# Fitting an antibody to a bacterial Trm112 family protein

An isoleucine sits beside a glutamate on a helix near the start of the target, a bacterial Trm112 family protein. The site around it mixes hydrophobic and charged residues, mostly in helices and loops.

Target sequence: MVDAELLEILVCPEDKTPVTLASAETLAALNARIAAGDVKTRGGAAVAEPVTEGLVRADGKYLYPVREDIPVMLIDEAIPVG

The binder is an antibody Fv. Its residues are marked HC (heavy chain) or LC (light chain) and numbered sequentially along each chain.

Starting sequence: VH: QVQLVQSGAEVKKPGSSVKVSCKASGYSISESNIHWVRQAPGQGLEWIGVILRVKFYTAYNQKFKGRATITADKSTSTAYMELSSLRSEDTAVYYCARDDDDGGIFIDVLDVWGQGTLVTVSS VL: QIQLTQSPSSLSASVGDRVTITCSASSSYGYYYWYQQKPGKAPKAWIYKASNLASGVPSRFSGSGSGTDYTLTISSLQPEDFATYYCQQGDVFSSTFGGGTKVEIK

All structures and changes in binding here come from computation, not measurement. Each step makes one substitution in the parent sequence, the best design so far.

## Step 1: HC Gly103 to Asp

What does a negative charge do in CDR-H3?

HC Gly103 to Asp is predicted to strengthen binding greatly. The starting antibody cannot be placed reliably on the target, whereas HC Asp103 lies against target Lys16 and forms a salt bridge with it. This charge pair plausibly anchors the loop. The variant becomes the parent sequence.

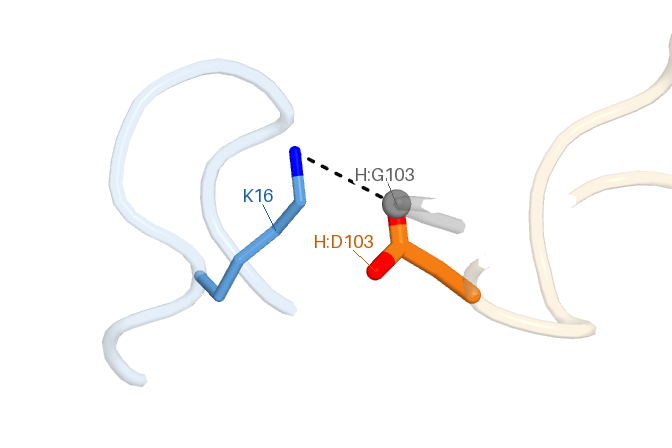
HC Gly103 (gray) to Asp (orange), with target Lys16 in blue. Throughout, dashed lines are the polar contacts of just the one model drawn; the text goes by what most predictions agree on, which may be fewer bonds.

## Step 2: LC Asp91 to Pro

How does CDR-L3 respond when a ring replaces an acid?

Predicted binding strengthens with LC Asp91 to Pro, which is carried forward. The aspartate only grazes target Ile70, Pro71 and Val72; proline settles against target Ile70, although LC Val92 loses contact with target Leu10. A nonpolar ring probably suits this hydrophobic loop better than a charge does.

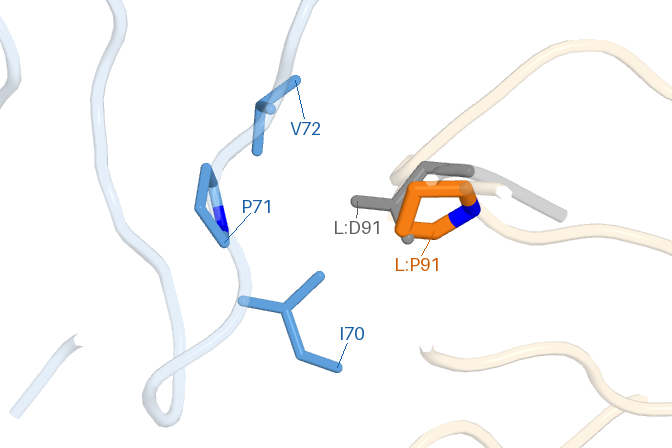
LC Asp91 to Pro, with target Ile70, Pro71 and Val72.

## Step 3: HC Ile105 to Val

Does one carbon fewer matter in CDR-H3?

HC Ile105 to Val leaves predicted binding about the same. Isoleucine rests on target Ile9, Leu10 and Val11, while valine makes no lasting contact. The contacts do not explain why that loss costs so little. The parent sequence keeps isoleucine.

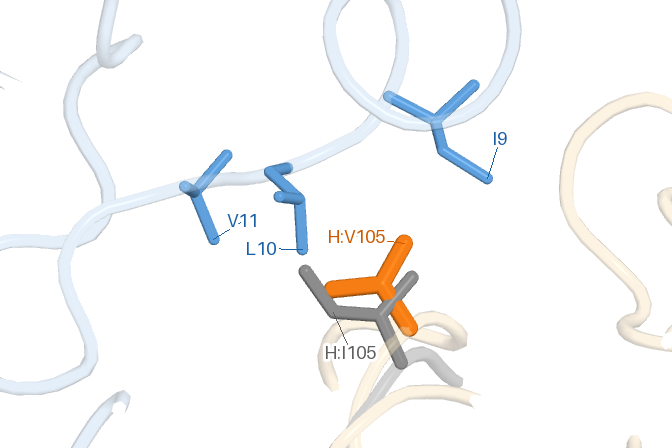
HC Ile105 to Val, with target Ile9, Leu10 and Val11.

## Step 4: LC Gly30 to Met

What happens when CDR-L1 gains a long, flexible side chain?

LC Gly30 to Met is predicted to weaken binding sharply and is dropped. Glycine brushes target Leu74, and methionine merely brushes target Met73 and Leu74. Meanwhile, HC Asp103, HC Ile105 and HC Phe106 lose their packing against target Lys16, Ile9 and Val11, respectively. The added bulk may shift how the antibody sits.

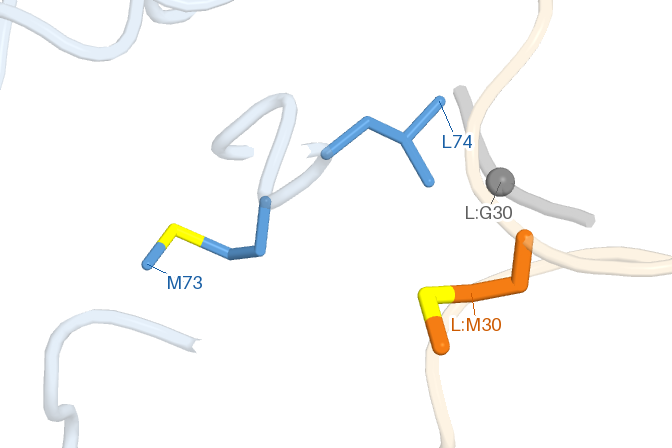
LC Gly30 to Met, with target Met73 and Leu74.

## Step 5: LC Tyr29 to Ile

Does the neighboring position need an aromatic ring?

With LC Tyr29 to Ile, predicted binding holds roughly steady. Isoleucine keeps tyrosine's contacts with target Ile70 and Val72 but loses target Arg67, and the salt bridge from HC Lys55 to target Glu8 disappears. The retained hydrophobic packing may be what counts at this position. Tyrosine stays.

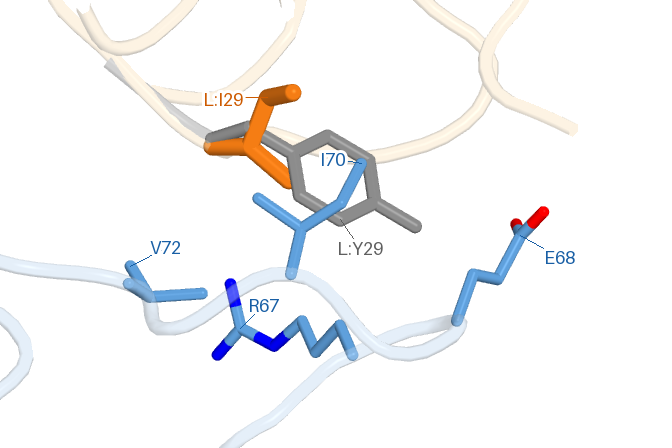
LC Tyr29 to Ile, with target Arg67, Glu68, Ile70 and Val72.

## Step 6: LC Gly30 to Val

How does a compact, branched residue fare in place of the CDR-L1 glycine?

Much weaker binding is predicted for LC Gly30 to Val, so glycine remains. Valine hardly reaches target Leu74, much like glycine, while HC Ile105 loses target Ile9 and HC Phe106 loses target Val11. The loop may depend on glycine's small size or backbone freedom.

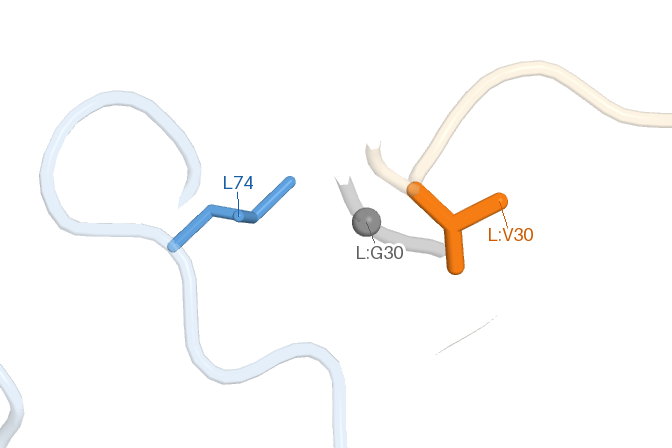
LC Gly30 to Val, beside target Leu74.

## Step 7: HC Leu52 to His

What does a polar ring bring to CDR-H2?

HC Leu52 to His is predicted to weaken binding and is set aside. Histidine presses against target Ile9, which leucine only skims, but HC Ile105 loses that same residue and HC Phe106 loses target Val11. The new contact seems to come at the expense of CDR-H3 packing.

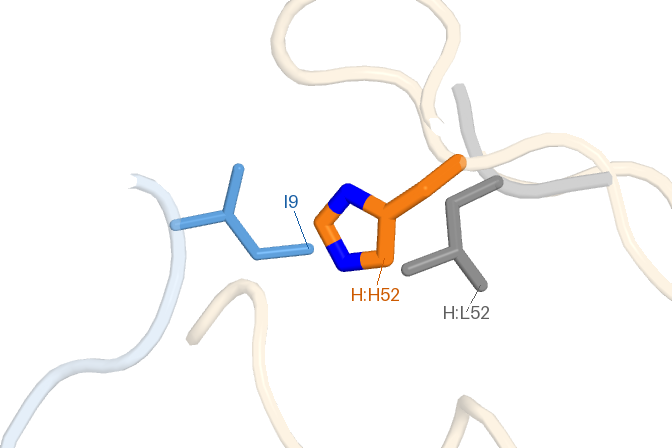
HC Leu52 to His, beside target Ile9.

## Step 8: HC Tyr57 to Glu

How does an acid compare with tyrosine in CDR-H2?

Predicted binding weakens greatly with HC Tyr57 to Glu, and the parent sequence stands. Tyrosine hydrogen-bonds to target Asp3 and lies across target Glu5, Leu6 and Ile9. Glutamate keeps only the packing with target Ile9 and brings its negative charge near target Glu5, so repulsion probably compounds the lost contacts.

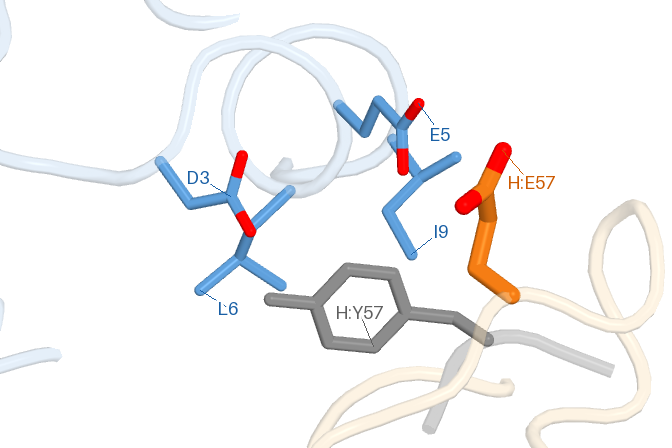
HC Tyr57 to Glu, with target Asp3, Glu5, Leu6 and Ile9.

## Step 9: HC Tyr57 to Leu

What about a purely hydrophobic side chain there?

HC Tyr57 to Leu makes little difference to predicted binding and is not adopted. Leucine still covers target Glu5, Leu6 and Ile9 without the hydrogen bond to target Asp3, suggesting that packing matters more than that bond.

Shifts elsewhere complicate this reading. LC Val92 gains target Leu10, Pro71 and Met73, while LC Phe93 loses target Pro71 and HC Lys55 loses its salt bridge.

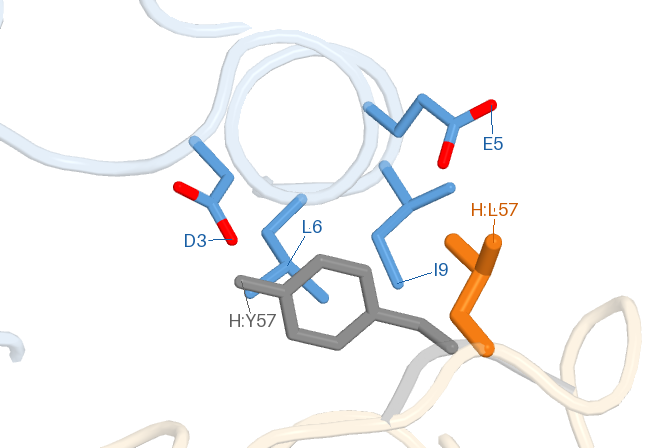
HC Tyr57 to Leu, with target Asp3, Glu5, Leu6 and Ile9.

## Step 10: HC Tyr57 to His

Can a smaller ring stand in for tyrosine?

HC Tyr57 to His is expected to weaken binding, so tyrosine is retained. Histidine holds target Ile9 but gives up target Asp3, Glu5 and Leu6. Together, the variants here suggest that the target helix favors broad hydrophobic cover over a ring as such.

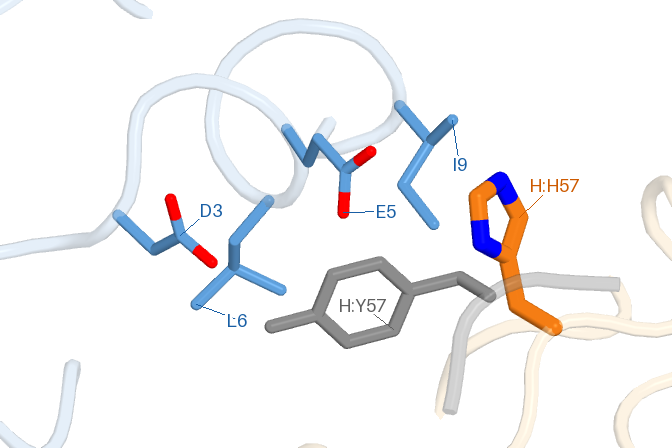
HC Tyr57 to His, with target Asp3, Glu5, Leu6 and Ile9.

## Step 11: HC Lys55 to Tyr

What follows when CDR-H2 trades a positive charge for an aromatic residue?

Weaker binding is predicted for HC Lys55 to Tyr, which is discarded. Both residues contact target Ile9, but only lysine forms a salt bridge with target Glu8. HC Ile105 also loses target Ile9, and a new hydrogen bond from LC Tyr29 to target Glu68 apparently fails to compensate.

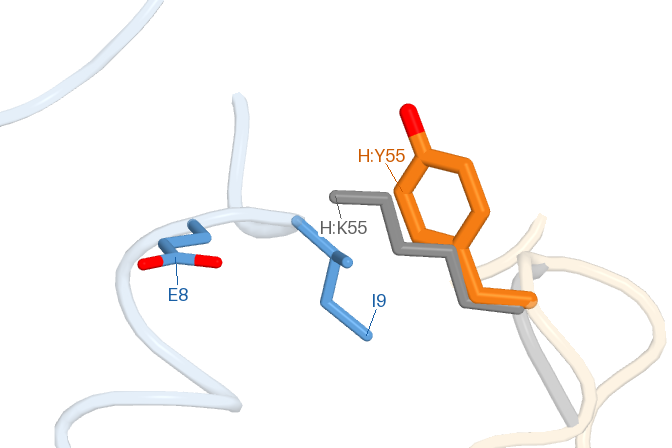
HC Lys55 to Tyr, with target Glu8 and Ile9.

## Step 12: LC Gly30 to Glu

Does a charged residue suit the glycine position in CDR-L1?

LC Gly30 to Glu weakens predicted binding, and glycine is kept. Glycine skims target Leu74 and glutamate skims target Met73 and Leu74, so the contacts offer little explanation. Three different side chains all fare worse here, which points to a need for glycine itself.

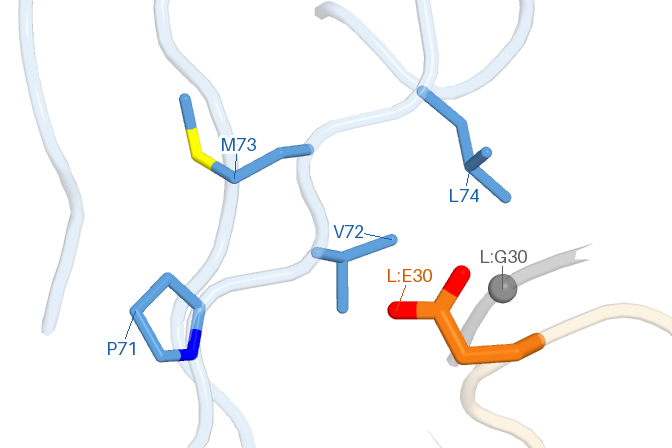
LC Gly30 to Glu, with target Pro71, Val72, Met73 and Leu74.

## Step 13: HC Lys55 to Phe

How does a ring with no hydroxyl compare with the CDR-H2 lysine?

Binding is predicted to weaken with HC Lys55 to Phe, leaving the parent sequence unchanged. Phenylalanine preserves the contact with target Ile9 but cannot pair with target Glu8. Both aromatic substitutions remove the positive charge, a likely reason for their shared outcome.

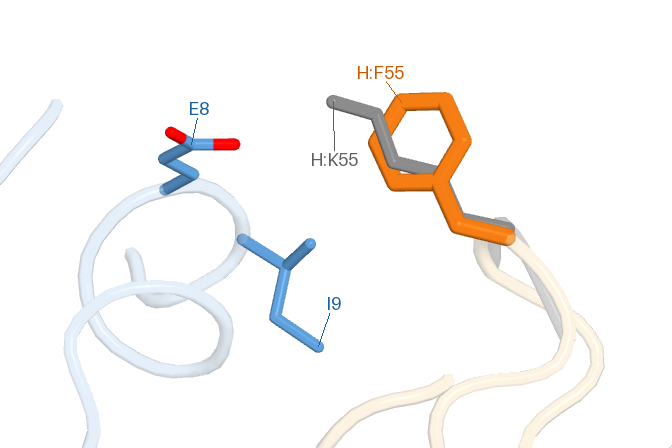
HC Lys55 to Phe, with target Glu8 and Ile9.

## Step 14: LC Ser94 to Phe

What does extra bulk do in CDR-L3?

Predicted binding is essentially unchanged by LC Ser94 to Phe, so serine stays. Either side chain rests against target Ile70, and LC Val92 gains target Met73 in the variant. The large ring seems to add little to a contact that serine already makes.

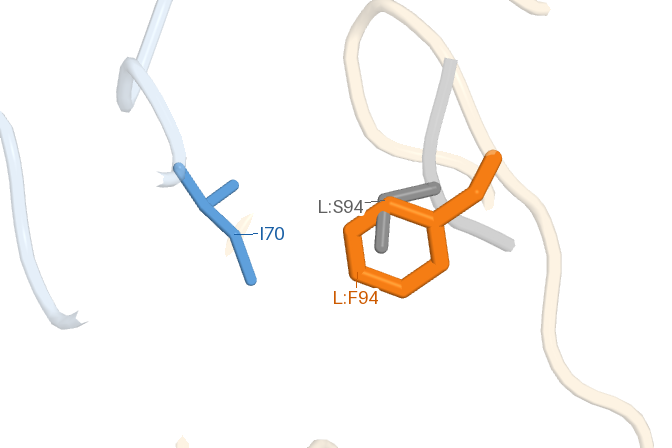
LC Ser94 to Phe, beside target Ile70.

## Step 15: LC Phe93 to Val

What does less bulk do next door?

LC Phe93 to Val is predicted to strengthen binding and enters the parent sequence. Phenylalanine contacts target Leu6 and Pro71; valine keeps only target Leu6, while LC Val92 gains target Met73. The smaller residue may let CDR-L3 settle better, though the same new contact brings no clear benefit in step 14.

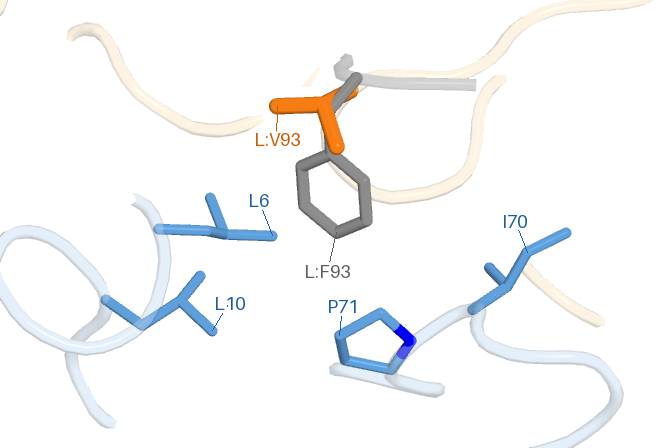
LC Phe93 to Val, with target Leu6, Leu10, Ile70 and Pro71.

## What this target wants from a binder

The best design in the series combines HC Asp103, LC Pro91 and LC Val93. It is predicted to bind far more strongly than the start, with moderate confidence in the modelled interface.

Final sequence: VH: QVQLVQSGAEVKKPGSSVKVSCKASGYSISESNIHWVRQAPGQGLEWIGVILRVKFYTAYNQKFKGRATITADKSTSTAYMELSSLRSEDTAVYYCARDDDDDGIFIDVLDVWGQGTLVTVSS VL: QIQLTQSPSSLSASVGDRVTITCSASSSYGYYYWYQQKPGKAPKAWIYKASNLASGVPSRFSGSGSGTDYTLTISSLQPEDFATYYCQQGPVVSSTFGGGTKVEIK

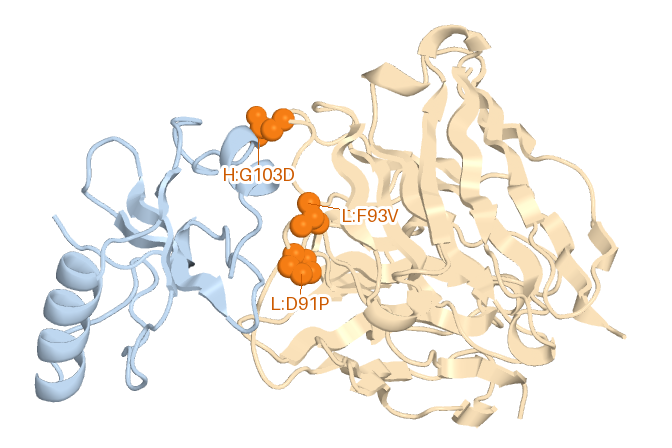
The final complex, with the target pale blue, the binder pale orange and side chains that differ from the start as orange spheres.

On the heavy chain, the predictions favor complementary charges: HC Asp103 opposite target Lys16, and HC Lys55 opposite target Glu8. They also favor tyrosine or leucine at HC position 57 to cover target Glu5, Leu6 and Ile9. HC Ile105 and HC Phe106 extend the hydrophobic packing across target Ile9, Leu10, Val11, Pro13 and Met73, although valine is tolerated at HC position 105.

On the light chain, they favor compact nonpolar residues in CDR-L3, with LC Pro91 on target Ile70, LC Val92 on target Met73 and LC Val93 on target Leu6. Either tyrosine or isoleucine at LC position 29 can also cover target Ile70.

The predictions argue against replacing LC Gly30, placing an acid at HC position 57 or LC position 91, using histidine at HC position 52 or 57, and trading HC Lys55 for an aromatic ring.